# A minibinder for an AsnC-type protein, replacement by replacement

Target, an HTH asnC-type domain-containing protein from Spirochaetota: MSVRVDKIDWQIIRILEKNGRAPNKEIAEQIGVSEGTVRNRIKKLTDHQFLRIRGLTNPNDRTEESLVYMGIKIAVNRNSMKISEAVSKLSCVKSVAVVTGRYDLFVEVYVEPYNIIKFLSTELAKIDSIVSVESFIALHCVNKFV

Starting minibinder, 70 residues: QEKSQRRLRELLRSLKEDSGFNAEQLQEIVDLLEELAEDQDSDFRLHVDVENHGDNVLFRLRLDYLHRQQ

Structure prediction before any mutation:
Amino acid sequence: MSVRVDKIDWQIIRILEKNGRAPNKEIAEQIGVSEGTVRNRIKKLTDHQFLRIRGLTNPNDRTEESLVYMGIKIAVNRNSMKISEAVSKLSCVKSVAVVTGRYDLFVEVYVEPYNIIKFLSTELAKIDSIVSVESFIALHCVNKFV
Amino acid sequence: QEKSQRRLRELLRSLKEDSGFNAEQLQEIVDLLEELAEDQDSDFRLHVDVENHGDNVLFRLRLDYLHRQQ
């Protein structure tokens, strides 16, 4: 089900992009609507998964787990969307994108480096349409929060 | 085995904390990952490769699942 997003919704979103803890009352005052309107619009946006408000961490400051990007190649004539959904349910997987280019999926994984091989050989290996995976261990990130 | 696991964790922690790495640390990470893969006697092939181009170090970690290509 698609959500309808109007001008008021975008005004709320832009404020939350700068401060995810902005109180509904302050948002309402800034854009000229009632607090109830703001509350109802945020609930609509989050219930439909158009907006997500979360605490994020800086991967450069986490010492136990690393952000790993993975380019995945899938066997020819397989459904990339269905495979992406299966990958998205694996532990440690933070996101999956179906992409253009030399890979079919681009995946973000947050995992202890020792467990990269274990993830590839156990969890990911269970998806039999996957042919190969190239892993890119993020050594330093700029403007990336996870 | 436990020593390899601990060393790998230490190396990656050091790289993150010091904001630097060099080709020797990257190569040691490669060697440790290859050692861990050899312990996983299974139907895949791990390819770990380092390309040193002077100021640039390229690190490749690719896993191919055997008997799946069409």
């Amino acid at each position: 089900m698609s959500v309808r997003v109007d001008k008021i919704d975008w005004q709320i979103i832009r404020i939350l992009e700068k401060n995810g803890r902005a109180p509904n009352k302050e948002i309402a005052e800034q854009i000229g609507v009632s607090e109830g309107t703001v509350r109802n619009r945020i609930k609509k946006l989050t219930d439909h998964q158009f907006l997500r408000i979360r605490g994020l961490t800086n991967p450069n400051d986490r010492t136990e787990e690393s952000l790993v990007y993975m380019g995945i190649k899938i066997a020819v004539n397989r459904n990339s969307m269905k495979i992406s959904e299966a990958v998205s349910k694996l532990s440690c997987v933070k996101s999956v994108a179906v992409v253009t280019g030399r890979y079919d999926l681009f995946v973000e994984v947050y995992v202890e480096p020792y467990n990269i091989i274990k993830f590839l050989s156990t969890e990911l290996a269970k998806i039999d349409s996957i042919v190969s995976v190239e892993s890119f261990i993020a050594l330093h990130c700029v403007n990336k929060f996870v | 085995q436990e020593k390899s696991q601990r060393r790998l964790r230490e190396l990656l922690r050091s790289l993150k904390e010091d904001s630097g790495f060099n080709a020797e640390q990257l190569q040691e990470i490669v060697d440790l990952l290859e050692e861990l893969a050899e312990d996983q006697d299974s139907d895949f092939r791990l390819h770990v490769d380092v390309e040193n181009h002077g100021d640039n170090v390229l690190f490749r970690l690719r896993l191919d699942y055997l008997h799946r290509q069409q």

The site on the target combined a helical stretch, from Pro113 to Ala125, with an exposed strand running from Val131 to Ile137. The starting binder set its two helices against Pro113 and Tyr114, laid its first strand against Ile117 and Ser121, and paired its second strand with the target's strand through backbone hydrogen bonds.

All structures and binding outcomes here are computational predictions, not measured values. Each design was made from the incumbent, the best design up to that point. Replacements were always in the binder. Residues numbered above 70 belong to the target, and lower numbers belong to the binder unless marked otherwise.

## The second helix and the strands

The first design combined L36K, A37D and L61K, and it ranked worse than the start. On the second helix, Leu36 had rested against Tyr114 and Ala37 had grazed Ile117, while Leu61 on the second strand had paired with Ser135. The variant could not be placed reliably on the target. Putting charges into nonpolar positions was a plausible cause, although no single replacement could be blamed.

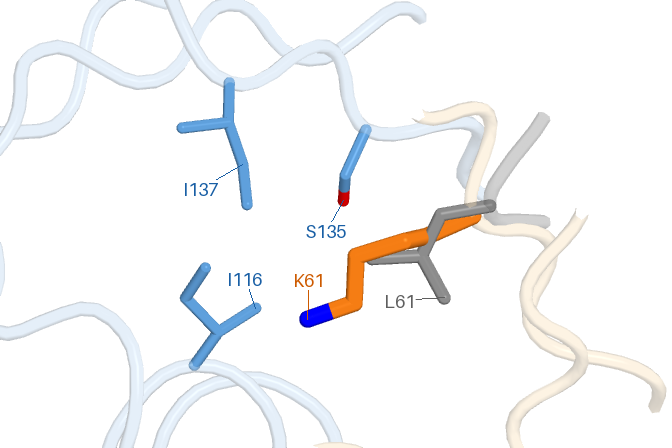
L61K beside target Ile116, Ser135 and Ile137, with the old side chain in gray, the new one in orange and target residues in blue. Here and below, any dashes link polar atoms that lie close in one sampled model; the text counts only contacts that most of the models share.

With R13A and F44N, computed binding went down. Arg13 on the first helix had only brushed the target's Thr63, whereas Phe44 on the first strand had packed against Ser121. Asparagine offers much less nonpolar surface than phenylalanine, but the model gave no dependable pose in which to examine either replacement.

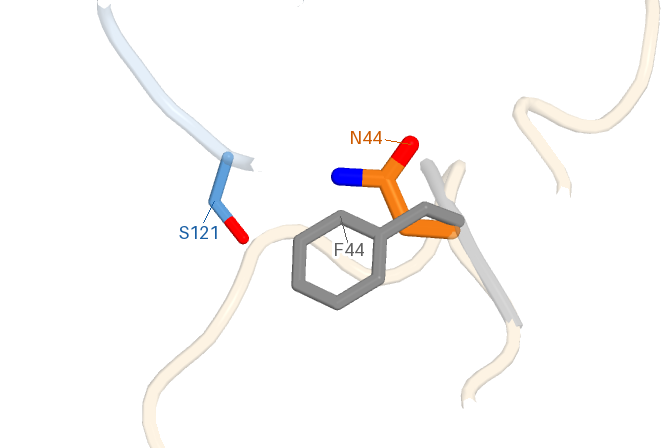
F44N next to target Ser121.

The pair F44D and F59M was predicted to be harmful. It put a charge where the ring had met Ser121, and a flexible chain where Phe59 on the second strand had lightly touched Ile137. The binder's placement was again uncertain, and the starting design remained the incumbent.

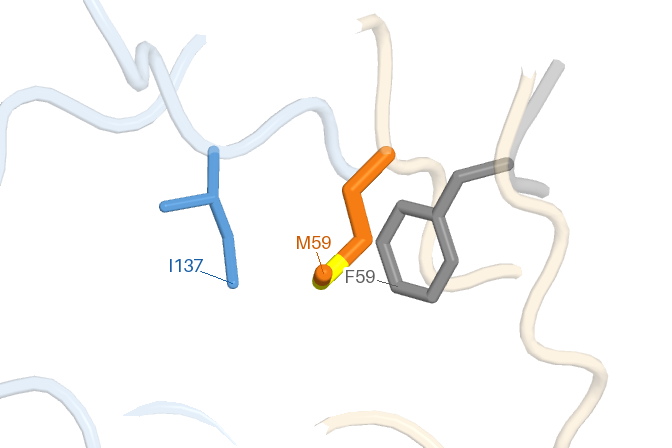
F59M next to target Ile137.

L36I, made alone, was predicted to stabilize the complex and was carried forward. Leucine had contacted Tyr114, and isoleucine kept that contact while also reaching Ile117. Elsewhere, Ser42 gained a hydrogen bond to the backbone of Ser121. Leucine and isoleucine are the same size but branch at different carbons, so the benefit probably came from a shape better matched to the target helix.

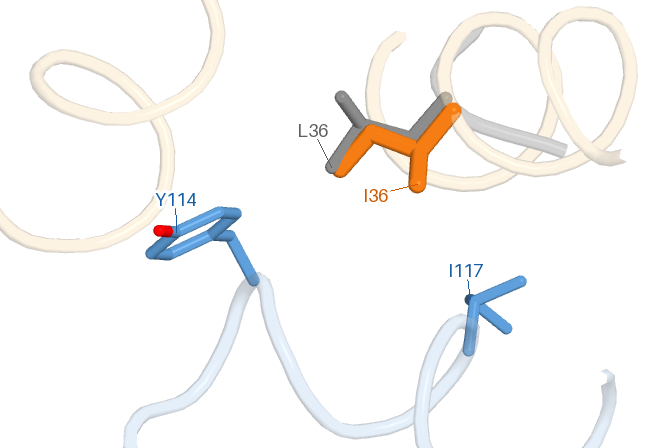
L36I with target Tyr114 and Ile117.

## The first helix

A design carrying S4Q, Q5R and L12M ranked better and became the incumbent. Ser4 had made no lasting contact, but Gln4 lay against Tyr114. Arg5 preserved the old glutamine's packing on that ring and added a salt bridge to Glu112. Met12 touched Pro113, as leucine had, and extended to Ile137. Longer side chains seemed to suit this face of the helix, and arginine supplied a charge complementary to the glutamate, though the three contributions were not separated.

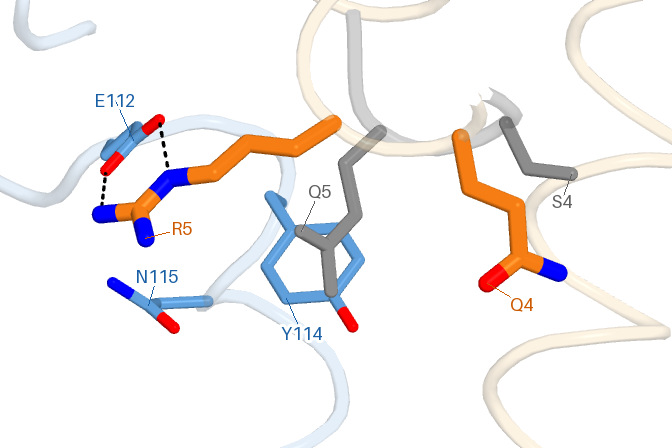
Q5R and S4Q with target Glu112, Tyr114 and Asn115.

## Around the target's Leu120 and Ser121

Together, R9A, F21Y and Y65V were predicted to destabilize the complex. Ala9 lost the first-helix arginine's salt bridge to Glu112, and Tyr21 lost the loop phenylalanine's contact with Leu139. On the second strand, Tyr65 had nestled among Leu120, Ala125, Ile130 and Val131, hydrogen bonding to the backbones of Leu120 and Val131. The much shorter valine only skimmed Ala125, Ile130 and Val131.

Other contacts shifted too: Gln40 moved from Ser121 to Ile117, Arg68 lost its hydrogen bond to the Ile127 backbone, and Arg60 gained a salt bridge to Glu134. Any of the losses could have mattered, and the design was dropped.

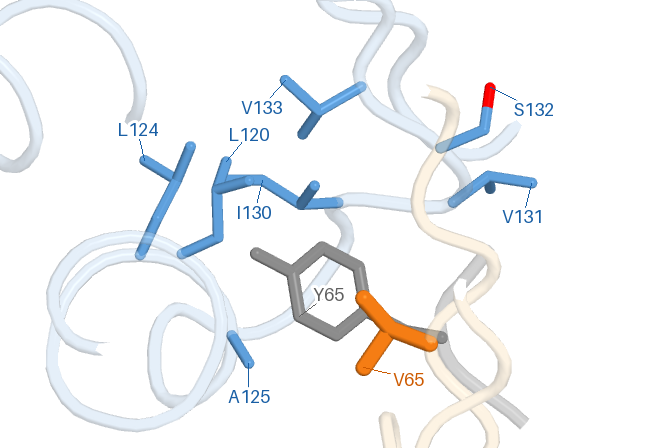
Y65V among target Leu120, Ala125, Ile130, Val131 and their neighbors.

F44W on its own made the design far less likely to bind, by the model. Phenylalanine had sat against Ser121, and with tryptophan no trustworthy pose emerged. Since both are aromatic, the likely lesson was about size: the larger double ring may not have fitted against the target helix.

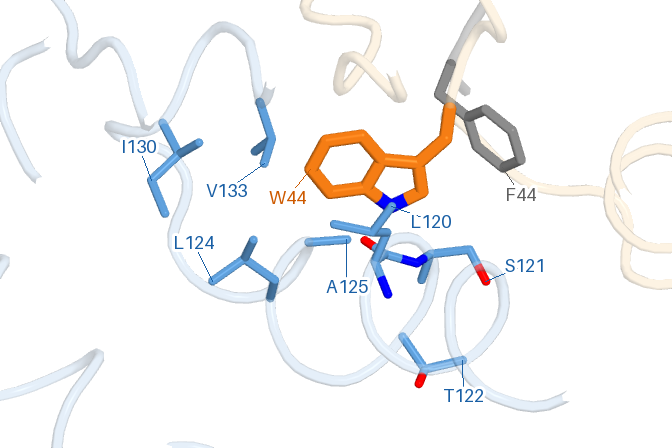
F44W laid onto the earlier design's pose, near target Leu120, Ser121, Thr122 and Ala125.

With Y65F and Q69I, computed binding fell steeply. Tyr65 had hydrogen bonded to the Leu120 backbone, while the loop residue Gln69 had made only glancing contact with Ala75 and Val131. The model could not settle on a placement for the variant. Phenylalanine lacks the tyrosine hydroxyl, which made that bond a natural suspect, but an effect of Ile69 could not be excluded.

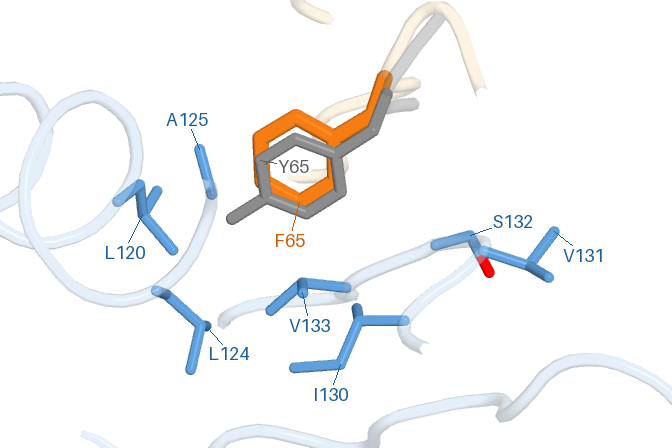
Y65F among target Leu120, Ala125, Ile130, Val131 and Val133.

R6Q with L63F was predicted to be harmless but no improvement, so the incumbent stayed. Position 6 on the first helix had no steady partner before or after. Phe63 retained the leucine's packing on Leu120 and its strand pairing with Val133, and it also reached Ile117 and Ser121. Asp64 gained a hydrogen bond to Ser132. The added contacts did not translate into a better ranking.

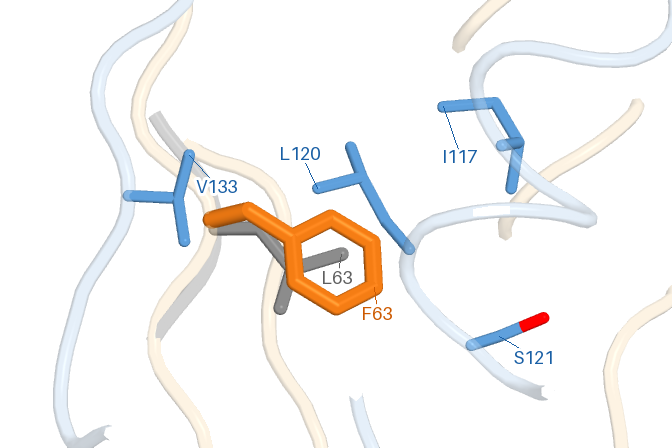
L63F with target Ile117, Leu120, Ser121 and Val133.

## The patch from Pro113 to Ile117

Q1S and L33F raised computed binding, and both were kept. At the binder's amino terminus, Gln1 had hardly touched Tyr114, whereas Ser1 hydrogen bonded to it through the binder backbone. On the second helix, Phe33 packed against Ile117 just as leucine had. The broader ring may have covered this nonpolar surface more fully, but the gain belonged to the pair.

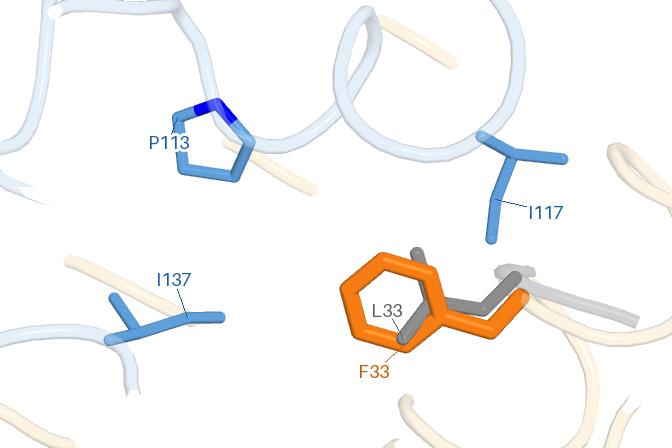
L33F with target Pro113, Ile117 and Ile137.

The combination of L8M and D41P was predicted to be helpful and gave the next incumbent. Met8 on the first helix kept the leucine's partners, Pro113 and Tyr114. In the loop before the first strand, Asp41 had lacked a steady contact and Pro41 just grazed Ser121. The hydrogen bond from Asp64 to Ser132 also appeared. Methionine might have adapted better to the two rings, or proline might have stiffened the loop; the contacts did not decide between these ideas.

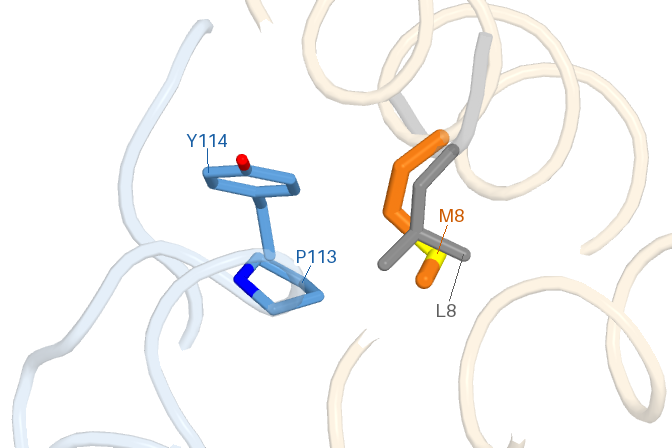
L8M against target Pro113 and Tyr114.

## Along the binder's strands

F44H together with R62S ranked worse. His44 still packed on Ser121 and even hydrogen bonded to it, but Gln40 lost its own bond to that serine. Ser62 on the second strand kept the arginine's contact with Glu134. Arg60 gained a salt bridge to Glu134 and Tyr65 touched Ser132, while Asp64 lost its bond there. The new polar contacts apparently did not repay what had been given up, perhaps including the nonpolar surface of Phe44.

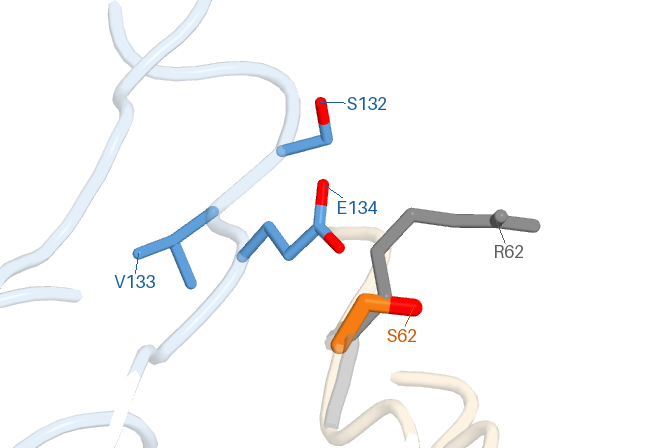
R62S beside target Ser132, Val133 and Glu134.

The single replacement V48A made the design more likely to bind, by the model, and it was adopted. Neither valine nor alanine at this first-strand position had a persistent contact with the target, so the contacts did not explain the result. An effect on the binder's own packing was one possibility.

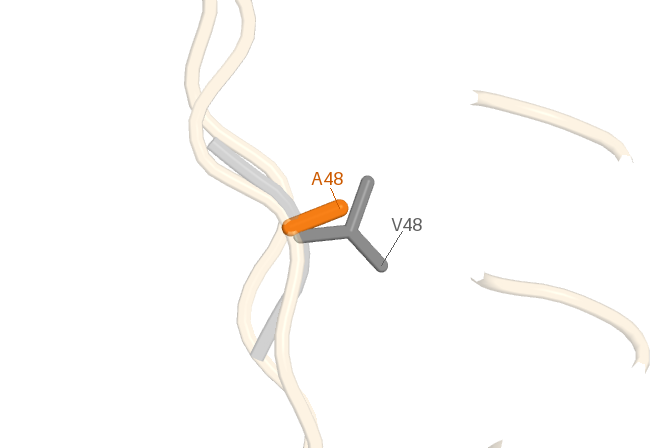
V48A, with no target residue close enough to be drawn.

R62K and Q69D left computed binding about where it was and were not kept. Lys62 lay against Glu134 as arginine had, preserving the positive charge. Gln69 had no steady partner in the incumbent, and Asp69 only brushed Ala75, Arg78 and Val131. Arg9 lost a salt bridge to the target's Glu64, and the binder's Asp64 lost its bond to Ser132, with no evident net cost.

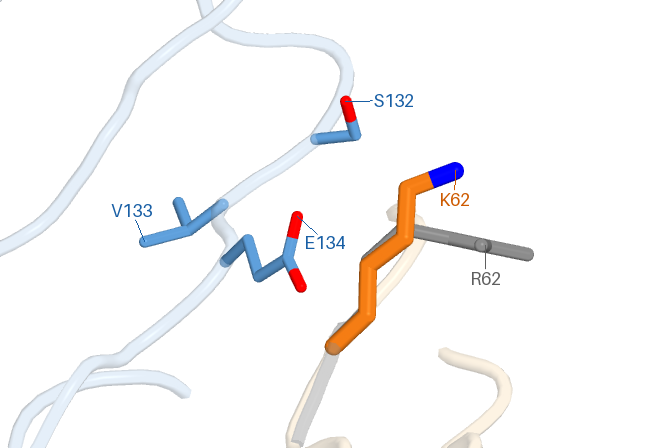
R62K beside target Ser132, Val133 and Glu134.

## The Leu139 edge and the binder's amino terminus

A design with K16R and L46V was predicted to destabilize the complex. On the first helix, Arg16 kept the lysine's hydrogen bond to the target's Ser66 but lost its packing on Leu139. On the first strand, Leu46 had pressed against Ile117, which the shorter valine scarcely reached. The bond from Asp64 to Ser132 disappeared as well. Thinner nonpolar packing was a reasonable explanation.

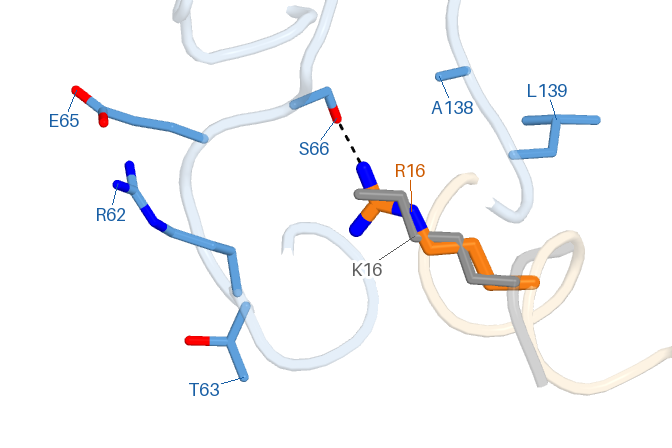
K16R near the target's Arg62, Thr63, Glu65, Ser66, Ala138 and Leu139.

When K16R was paired with R62K, the design ranked level with the incumbent, which was retained. Arg16 held both the target's Ser66 and Leu139, and Lys62 stayed on Glu134, although Asp64 again let go of Ser132. The comparison cast suspicion on L46V in the preceding design, without testing it alone.

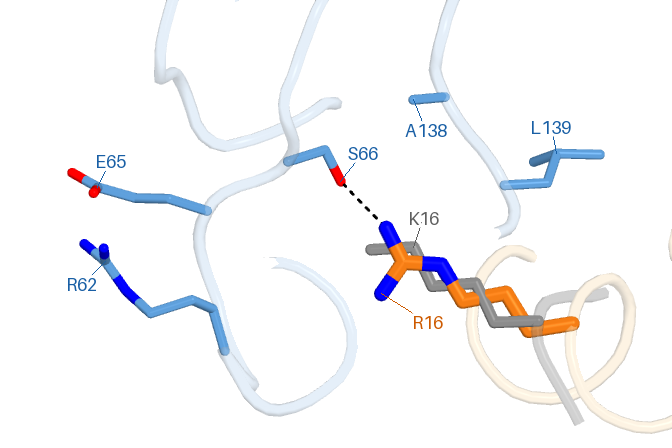
K16R with the target's Arg62, Glu65, Ser66, Ala138 and Leu139.

S1G was predicted to be harmless, with no gain to carry forward. Glycine made the same hydrogen bond to Tyr114 as serine. That bond used the binder's backbone, which probably explained why the side chain was dispensable.

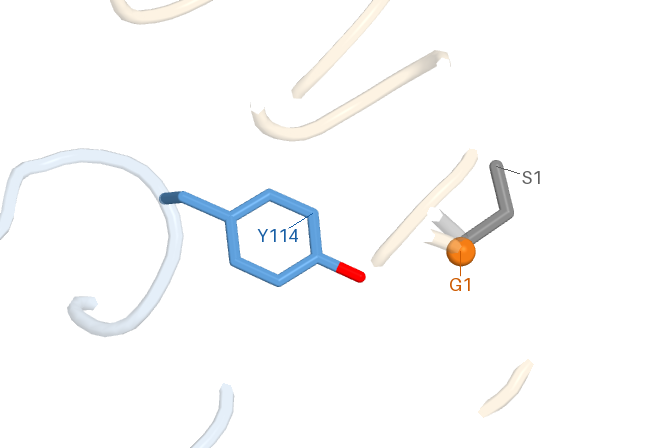
S1G next to target Tyr114.

Combining K16R, Q40A and R62K made little difference to computed binding, and the incumbent stood. Arg16 kept the bond to the target's Ser66 without packing on Leu139, and Lys62 remained against Glu134. The loop residue Gln40 had packed on Ser121 and hydrogen bonded to it, whereas alanine only skimmed Ile117 and Ser121. Asp64 also lost its bond to Ser132, so neither of these hydrogen bonds appeared essential.

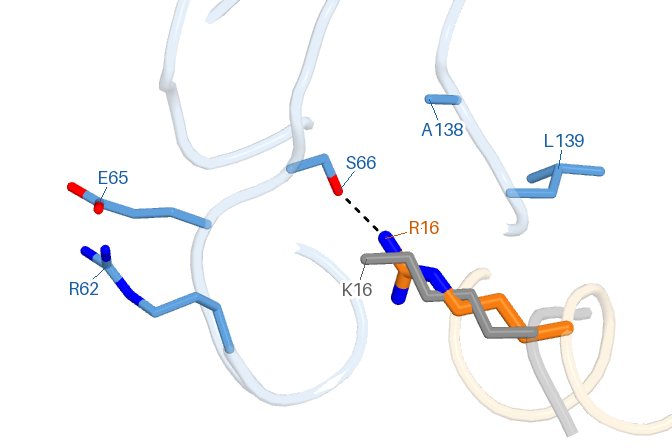
K16R alongside the target's Arg62, Glu65, Ser66, Ala138 and Leu139.

## The whole interface

The best design overall was the incumbent established by V48A. It carried Q1S, S4Q, Q5R, L8M, L12M, L33F, L36I, D41P and V48A, ranked far better than the start, and had a confidently predicted interface.

Its sequence: SEKQRRRMRELMRSLKEDSGFNAEQLQEIVDLFEEIAEDQPSDFRLHADVENHGDNVLFRLRLDYLHRQQ

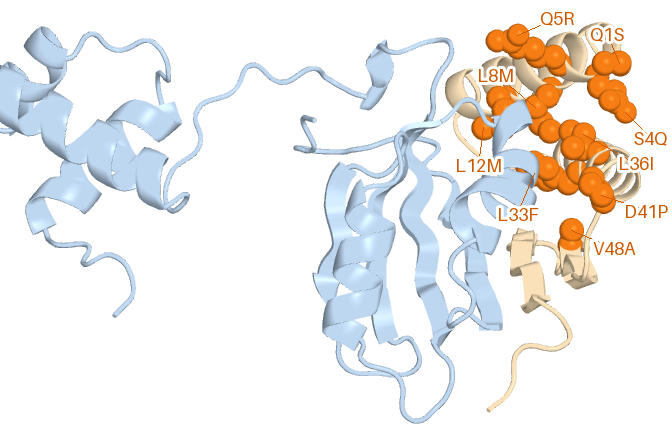
The whole final complex, with the target in pale blue, the binder in pale orange and side chains that differ from the start as orange spheres.

The predictions favored a binder that covered Pro113, Tyr114 and Ile117 with well-fitted nonpolar side chains: methionines at 8 and 12, phenylalanine at 33, isoleucine at 36 and leucine at 46. Of these, only Ile36 was shown to help on its own. Around them, Gln4 and Arg5 lay against Tyr114, Arg5 and Arg9 met the negative charge of Glu112, and Leu15 and Phe21 covered Leu139. Away from the interface, alanine was preferred to valine at 48.

Along the target's strand, the favored designs kept backbone pairing through positions 61, 63 and 65, with tyrosine at 65 supplying both a ring and a hydroxyl, and Arg68 bonding to the nearby target backbone. They also kept phenylalanine at 44. Every design that replaced it ranked worse, and tryptophan alone ranked far worse.

The model tolerated glycine at 1, arginine at 16, alanine at 40, lysine at 62 and phenylalanine at 63. It disfavored combinations that put charges at 36, 37 and 61, shortened Leu46 or replaced Tyr65. Overall, predicted binding seemed to depend more on the fit of particular side chains than on simply adding contacts.